Scientist: Which surface does our nanobody cover? The target is a DUF86 domain-containing protein from Methanofastidiosum: MHVKYNYFGDIIYKINILKNSLGILESEGLEVSEFKDELDSIYCEINNSIKTKNYDPHVRNEVLREYISLKRRIFNFMHKQPQII

The starting nanobody is: QVQLVESGGGLVQAGGSLRLSCAASGSISSLNTMGWYRQAPGKQRELVATIHLFGFLLYADSVKGRFTISRDNAKNTVYLQMNSLKPEDTAVYYCRHINVGPGGNYDYWGQGTQVTVSS

The two are predicted to dock like this:
């Protein structure tokens, strides 16, 4: 795994899975537009970082925090089994 | 290319129980969602229960507290335990399997199994 070429790779993979999972929830009639908008904001941050070649570890850590927060809030929205702590 | 085999449907008296099973085989993604939908005569197909990625469970309001969805990941099999059955639960029950990937979702449906609840 090339660290330089995979700076956001793992996060992008996770976000894509979350995006496609939200699509399933939406097809089941759940209102997820707010979560989709937040996900798009995270994509915009990643794309801007790549375009400007801003590979500051704080930017990556912020994107990761936003992903974790979004995933947790989607989970709480569903009122389902909690994540393992 | 996923095949779904449903079983466990039948005729049951109101207040009774049934357990549906759906076994998935073929090209199954490690990230997948499985669940149950139903369609009564003259009605649109509706969600009954789904197991989403990361263990999220979703139930239709009409079945909460009476139906329980579960899965055996080793067998790629999803179950629907249906208790306190009512005539309104009479429908064809369909298994749904979705392979989830970073590039998109691939959706598969079973052939359906009839559940009939007599009063």
């Amino acid at each position: 795994m090339h660290v330089k070429y995979n700076y956001f790779g793992d996060i992008i993979y996770k976000i894509n899975i979350l995006k496609n999972s939200l699509g399933i929830l939406e097809s089941e009639g759940l209102e997820v537009s707010e979560f989709k908008d937040e996900l798009d904001s995270i994509y915009c941050e990643i794309n801007n970082s790549i375009k400007t070649k801003n590979y500051d570890p704080h930017v990556r850590n912020e994107v990761l925090r936003e992903y974790i927060s979004l995933k947790r809030r989607i989970f709480n929205f569903m009122h389902k089994q909690p994540q393992i702590i | 290319q996923v095949q779904l085999v449903e079983s466990g449907g039948g005729l049951v008296q109101a207040g009774g129980s049934l357990r549906l099973s759906c076994a998935a085989s073929g090209s199954i993604s490690s990230l997948n969602t499985m669940g149950w939908y139903r369609q009564a005569p003259g009605k649109q197909r509706e969600l009954v229960a789904t197991i989403h990625l990361f263990g999220f469970l979703l139930y239709a309001d009409s079945v909460k507290g009476r139906f329980t969805i579960s899965r055996d990941n080793a067998k790629n099999t999803v179950y629907l335990q249906m208790n306190s059955l009512k005539p309104e639960d009479t429908a064809v029950y369909y298994c749904r399997h979705i392979n989830v990937g970073p590039g998109g979702n691939y959706d598969y449906w079973g052939q359906g199994t009839q559940v009939t609840v007599s009063s």

Colleague: A largely hydrophobic, helical surface. It includes target Ile17, Ile24, Leu25, Phe75 and Met78, with polar Asn20 and Glu28 among them. Numbering is sequential along each chain, with no antibody scheme. Every structure and outcome here is predicted, and none is measured.

Scientist: Tell me what arginine in place of the binder's Met34, in CDR1, does to affinity.

Colleague: It raises predicted affinity. Neither side chain steadily contacts the target, but binder Thr33 now reaches target Ile24, and binder Phe54 reaches Leu18, so the effect may be indirect. This mutant becomes the current lead.

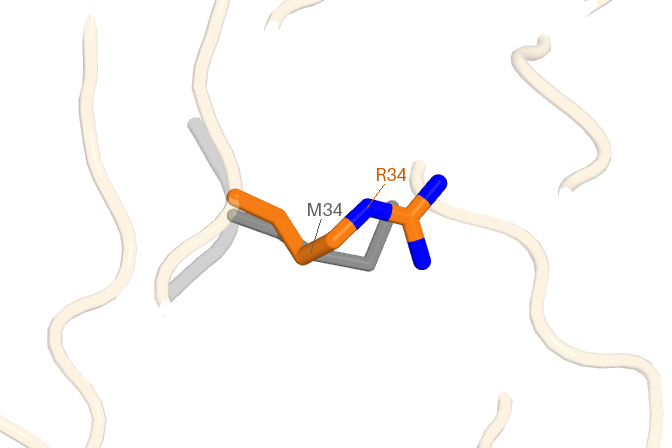
Arginine (orange) in place of Met34 (gray), with no target residue (blue in these close-ups) near enough to draw. The close-ups each come from a single predicted structure, whose polar contacts are dashed; the text follows the consensus of the predictions, so the two can differ.

Scientist: What happens to binding with alanine in place of CDR2's Phe56 and glutamate in place of CDR3's Tyr106?

Colleague: It likely goes up. Phe56 lies against target Met78 and His79, whereas alanine nestles against Phe75 and Met78, perhaps letting the loop sit closer. Binder Phe54 loses Leu18, and position 106 makes no steady contact either way. Neither mutation can take sole credit, and both carry forward.

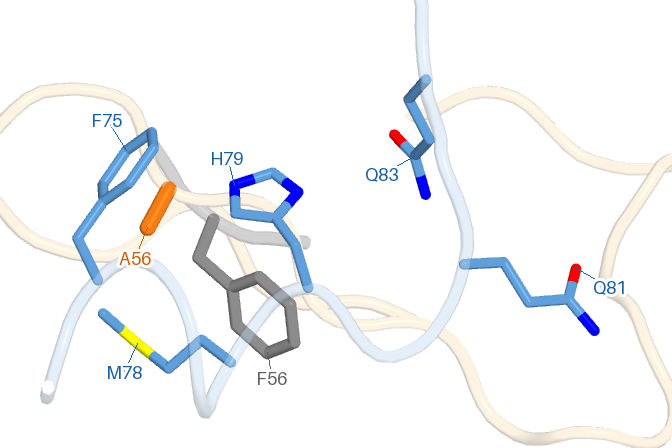
Alanine in place of Phe56, beside target Phe75, Met78 and His79.

Scientist: With phenylalanine in place of Leu31 and tryptophan in place of Leu53, is the binder stronger or weaker?

Colleague: Stronger, by prediction. Phe31 keeps target Ile17 and adds Tyr13. Leu53 only grazes the target, but tryptophan spans Ile17 and Lys71 and hydrogen-bonds to Ser21. Binder Phe54 also gains Ile74 and Met78. The larger rings plausibly cover more hydrophobic surface, and both join the current lead.

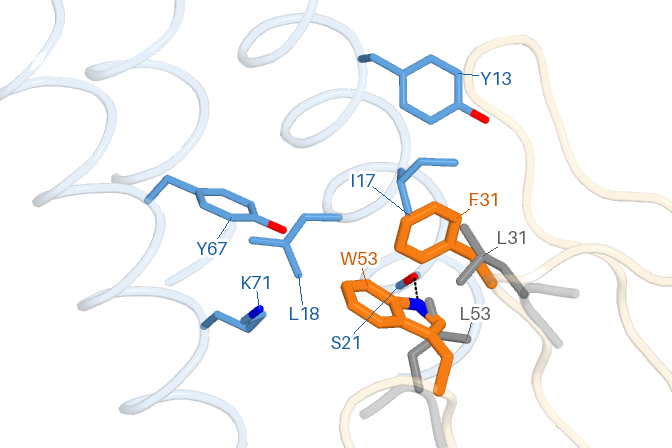
Phenylalanine in place of Leu31 and tryptophan in place of Leu53, near target Tyr13, Ile17, Ser21 and Lys71.

Scientist: Would valine in place of Gly55, with methionine in place of Leu58, bind any differently from the current lead?

Colleague: Yes, more weakly in the prediction. Valine gains a hold on target Phe75, but methionine keeps only Leu30, giving up leucine's contacts with Glu28 and Ile85. That loss, or strain from replacing a flexible glycine, could be responsible. We keep neither.

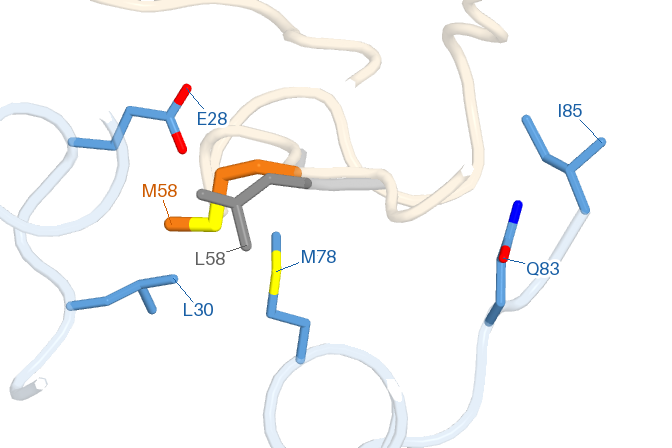
Methionine in place of Leu58, near target Glu28, Leu30 and Ile85.

Scientist: Is isoleucine in place of Thr50, with alanine in place of Phe54, bad news for binding?

Colleague: Yes, predicted binding suffers badly. Isoleucine cannot make threonine's hydrogen bond to target Glu28, and binder His52 loses its bond there too, although framework Tyr37 forms one. Alanine also vacates the ring's seat among Leu25, Lys71, Ile74 and Met78. Either change could be costly.

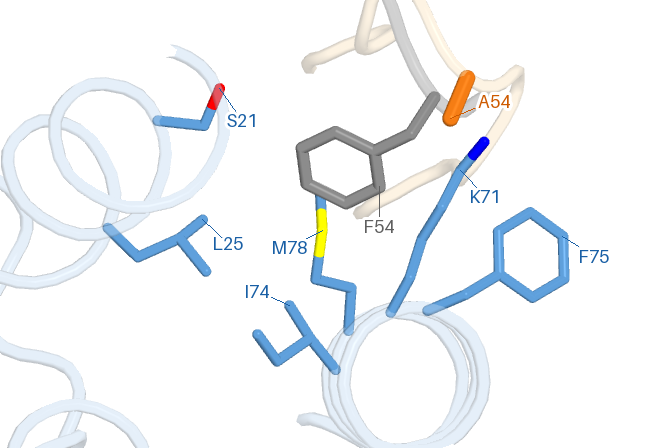
Alanine in place of Phe54, facing target Leu25, Lys71, Ile74 and Met78.

Scientist: What's the verdict on valine in place of Thr33?

Colleague: Neutral, with computed binding about unchanged. These similarly shaped side chains both rest on target Ile24, so the hydroxyl seems dispensable. The current lead keeps threonine.

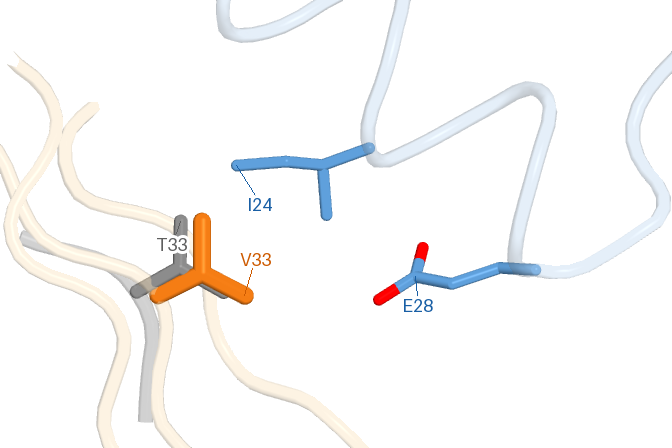
Valine in place of Thr33, near target Ile24 and Glu28.

Scientist: What do asparagine in place of His52 and glutamine in place of Ala56 do to affinity?

Colleague: They lower predicted affinity sharply. This mutant has no reliable placement on the target, so I can't describe its contacts. It replaces a histidine that touches target Leu25 and hydrogen-bonds to Glu28, and puts a longer, polar side chain by Phe75 and Met78. Either might disrupt the fit.

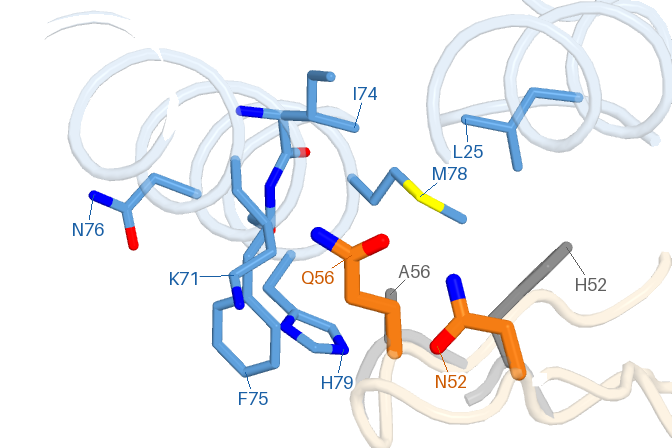
Asparagine in place of His52 and glutamine in place of Ala56, overlaid on the earlier design's pose near target Leu25, Phe75 and Met78.

Scientist: What happens with aspartate in place of Gly101, in CDR3?

Colleague: Binding likely stays put. The hydrogen bond to target Asn20 comes from the backbone, so it survives. Binder Pro102 picks up Ile17 without evident benefit, and glycine stays.

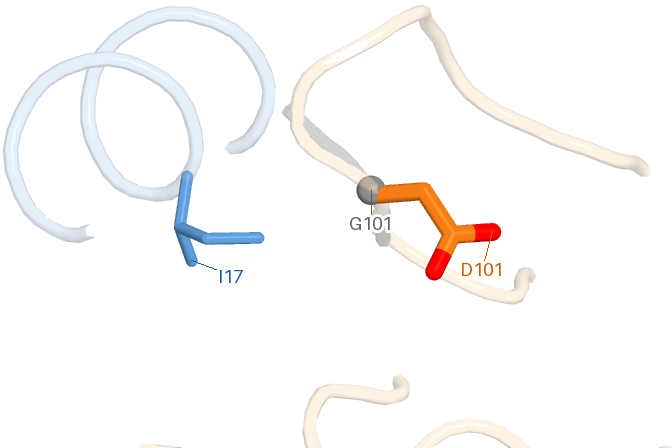
Aspartate in place of Gly101, near target Ile17.

Scientist: Stronger or weaker with tryptophan in place of Phe31?

Colleague: Neither; it's predicted to be comparable. Both rings cover target Tyr13 and Ile17, so the extra size seems to add nothing. Phenylalanine remains.

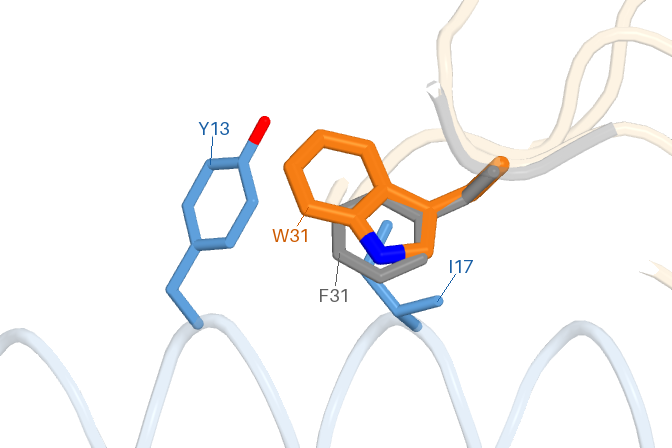
Tryptophan in place of Phe31, against target Tyr13 and Ile17.

Scientist: Would tyrosine in place of Ala56 change binding?

Colleague: Yes, it's modelled as weaker. Tyrosine keeps target Met78 and trades Phe75 for Leu25 and Leu30. Elsewhere, binder Trp53 loses Lys71, Phe54 loses Ile74, and Leu57 loses its backbone hydrogen bond to target His79. The bulk probably displaces CDR2, so alanine stays.

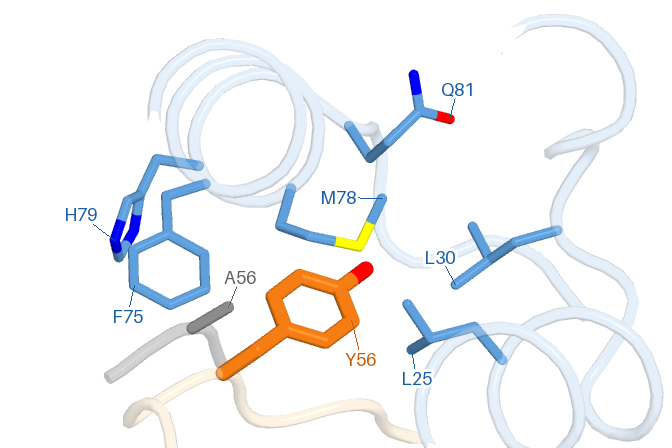
Tyrosine in place of Ala56, among target Leu25, Leu30, Phe75 and Met78.

Scientist: Is proline in place of Trp53, with isoleucine in place of Val100, bad news?

Colleague: Yes, expected binding drops. Proline merely brushes target Ser21, giving up the hydrogen bond and the contacts with Ile17 and Lys71, while binder Phe54 slips off Ile74 and Met78. Ile100 keeps Ile17 and trades Asn20 for Ser21 and Ile24. I suspect the missing tryptophan, but the pair doesn't isolate it.

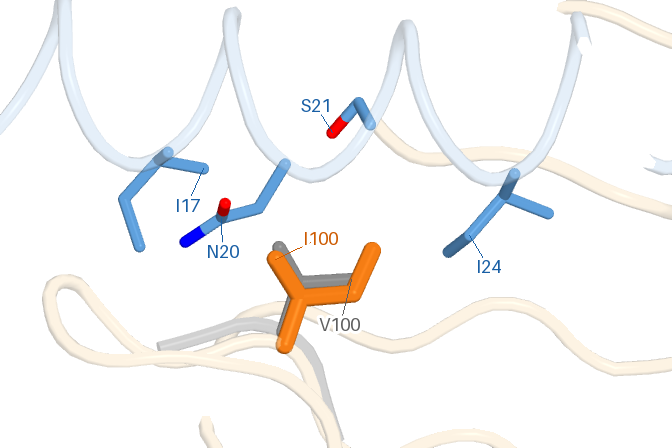
Isoleucine in place of Val100, near target Ile17, Asn20, Ser21 and Ile24.

Scientist: Your verdict on tyrosine in place of Phe54 and leucine in place of Gly103?

Colleague: Very unfavourable, with far weaker predicted binding. Tyrosine retains only target Ile74, losing Leu25, Lys71 and Met78, and the backbone bond to His79 goes. A hydroxyl may fit poorly in that hydrophobic hollow. Position 103 only skims Asn20 either way, though leucine could distort CDR3.

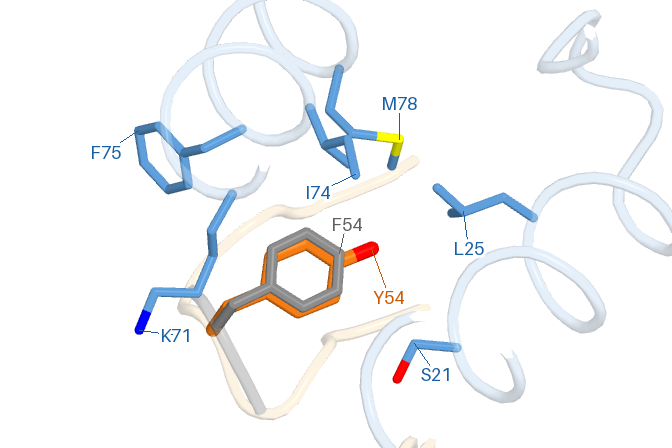
Tyrosine in place of Phe54, near target Leu25, Lys71, Ile74 and Met78.

Scientist: Tell me what isoleucine in place of Phe31 and glutamine in place of Trp53 do to affinity.

Colleague: They lower it, as computed. Isoleucine holds target Ile17 but misses Tyr13. Glutamine still hydrogen-bonds to Ser21 but loses Ile17 and Lys71, and the His79 bond disappears. Satisfying Ser21 apparently can't make up for losing both rings.

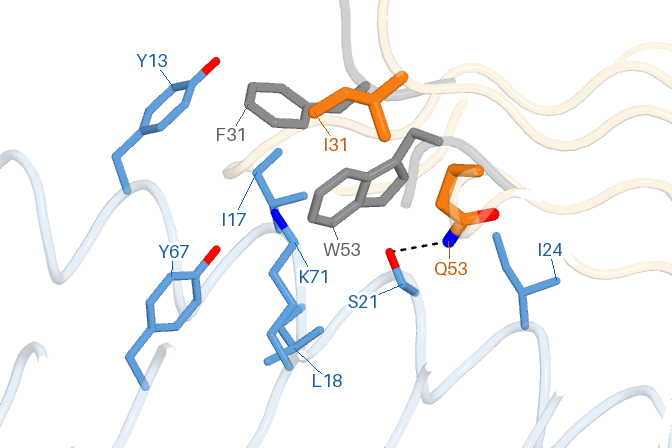
Isoleucine in place of Phe31 and glutamine in place of Trp53, near target Tyr13, Ile17, Ser21 and Lys71.

Scientist: What happens with tryptophan in place of Leu57 and methionine in place of Ile98?

Colleague: Binding likely holds steady. Tryptophan keeps the backbone bond to target His79 and also leans on that residue, while methionine covers Ile24 as isoleucine does. The main contacts persist, and neither mutation is adopted.

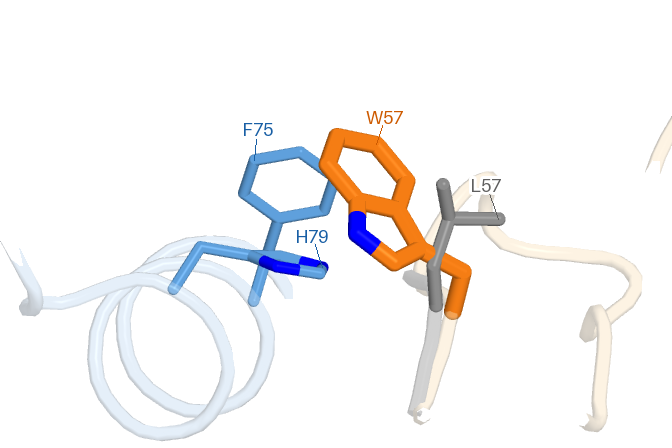
Tryptophan in place of Leu57, beside target Phe75 and His79.

Scientist: Stronger or weaker with alanine in place of Gly101?

Colleague: Comparable, in the prediction. The backbone still bonds to target Asn20. Binder Pro102 gains Asn16 and Ile17, but that doesn't earn alanine a place.

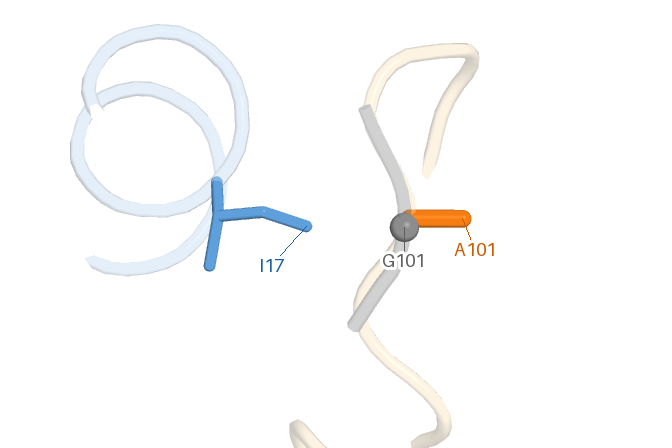
Alanine in place of Gly101, near target Ile17.

Scientist: Would tyrosine in place of Gly101 bind any differently?

Colleague: No, predicted binding is essentially the same. The backbone bond to target Asn20 persists, while binder Pro102 gains Ile17 and Val100 loses Asn20. With small, acidic and aromatic residues all tolerated, this side chain seems to matter little.

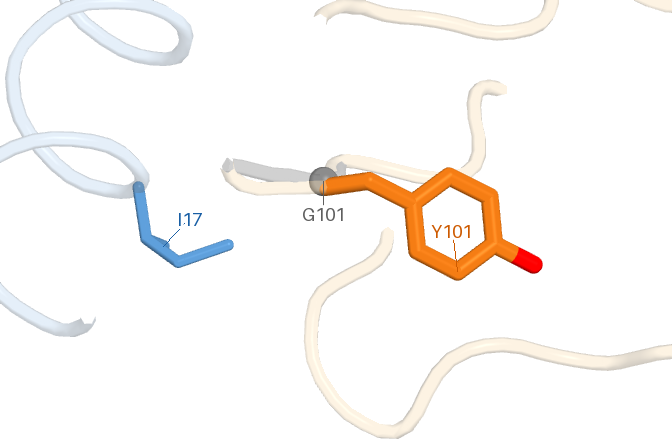
Tyrosine in place of Gly101, near target Ile17.

Scientist: Is proline in place of Leu58 bad news?

Colleague: Yes, modelled binding suffers. Leucine sits against target Glu28, Leu30 and Ile85, whereas proline makes only glancing contacts. Neighbouring Leu57 also loses its bond to His79, perhaps because proline constrains the backbone.

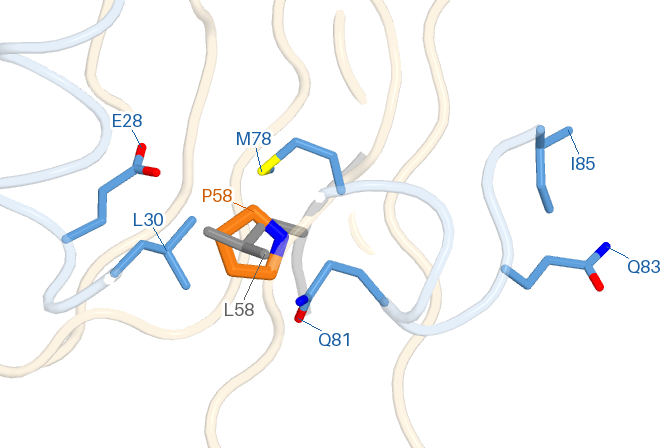
Proline in place of Leu58, near target Glu28, Leu30 and Ile85.

Scientist: And the verdict on isoleucine in place of Leu58, with leucine in place of Ile98?

Colleague: Unfavourable, with weaker predicted binding. Leu98 still meets target Ile24. Ile58 keeps Glu28 and Leu30 but swaps Ile85 for Met78, and the His79 bond is lost. Branching nearer the backbone may fit poorly, though Leu98 could contribute.

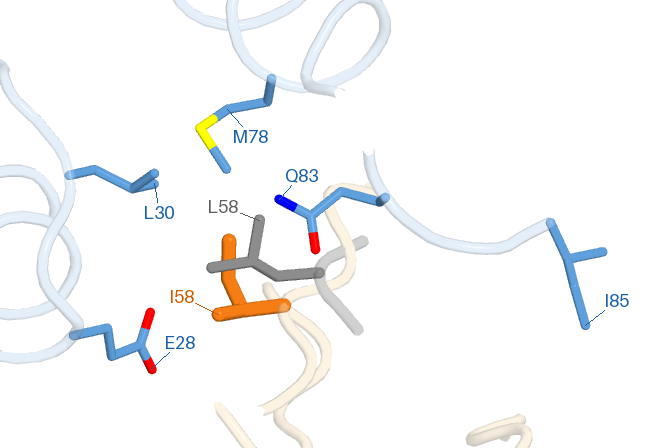
Isoleucine in place of Leu58, near target Glu28, Leu30, Met78 and Ile85.

Scientist: What do isoleucine in place of Phe31 and alanine in place of His52 do to affinity?

Colleague: They greatly lower predicted affinity. Isoleucine again misses target Tyr13. Alanine loses Leu25 and the hydrogen bond to Glu28, and binder Thr50 lets go of Glu28 too. Binder Tyr37 bonds there instead, evidently without rescuing the mutant. The histidine may help organise this polar patch.

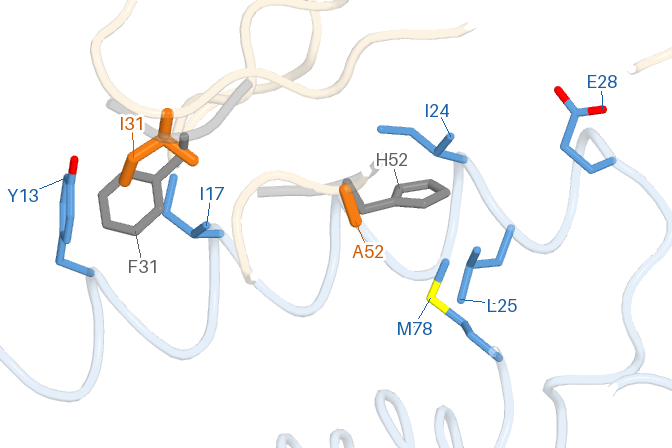
Isoleucine in place of Phe31 and alanine in place of His52, near target Tyr13, Ile17, Leu25 and Glu28.

Scientist: Which design comes out best?

Colleague: The current lead, with Phe31, Arg34, Trp53, Ala56 and Glu106. It has a confidently modelled interface and is predicted to bind far better than the starting design. Its sequence is: QVQLVESGGGLVQAGGSLRLSCAASGSISSFNTRGWYRQAPGKQRELVATIHWFGALLYADSVKGRFTISRDNAKNTVYLQMNSLKPEDTAVYYCRHINVGPGGNEDYWGQGTQVTVSS

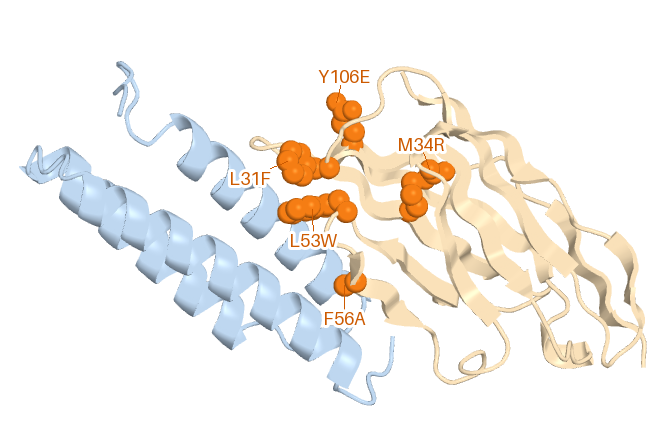
The final complex, with the target pale blue, the binder pale orange and the mutated side chains as orange spheres.

Scientist: So what does this target want from a binder?

Colleague: The predictions favor an interface carried mainly by CDR2, with Thr50 and His52 hydrogen-bonding to target Glu28, Trp53 bridging Ile17, Ser21 and Lys71, and Phe54 filling the hollow by Leu25, Ile74 and Met78. They favor a small residue at binder position 56, leucine at 58, and an aromatic ring at 31 over target Tyr13 and Ile17. Backbone bonds from 57 to target His79 and from 101 to Asn20 tolerate the side chains tried there. Arg34 and Glu106 accompany predicted gains without steady contact.

Many mutations come in pairs, so individual blame is tentative. Still, the predictions argue against bulk at 56, proline at 58, shrinking the rings at 53 or 54, a hydroxyl on Phe54, and removing the binder's partners for Glu28.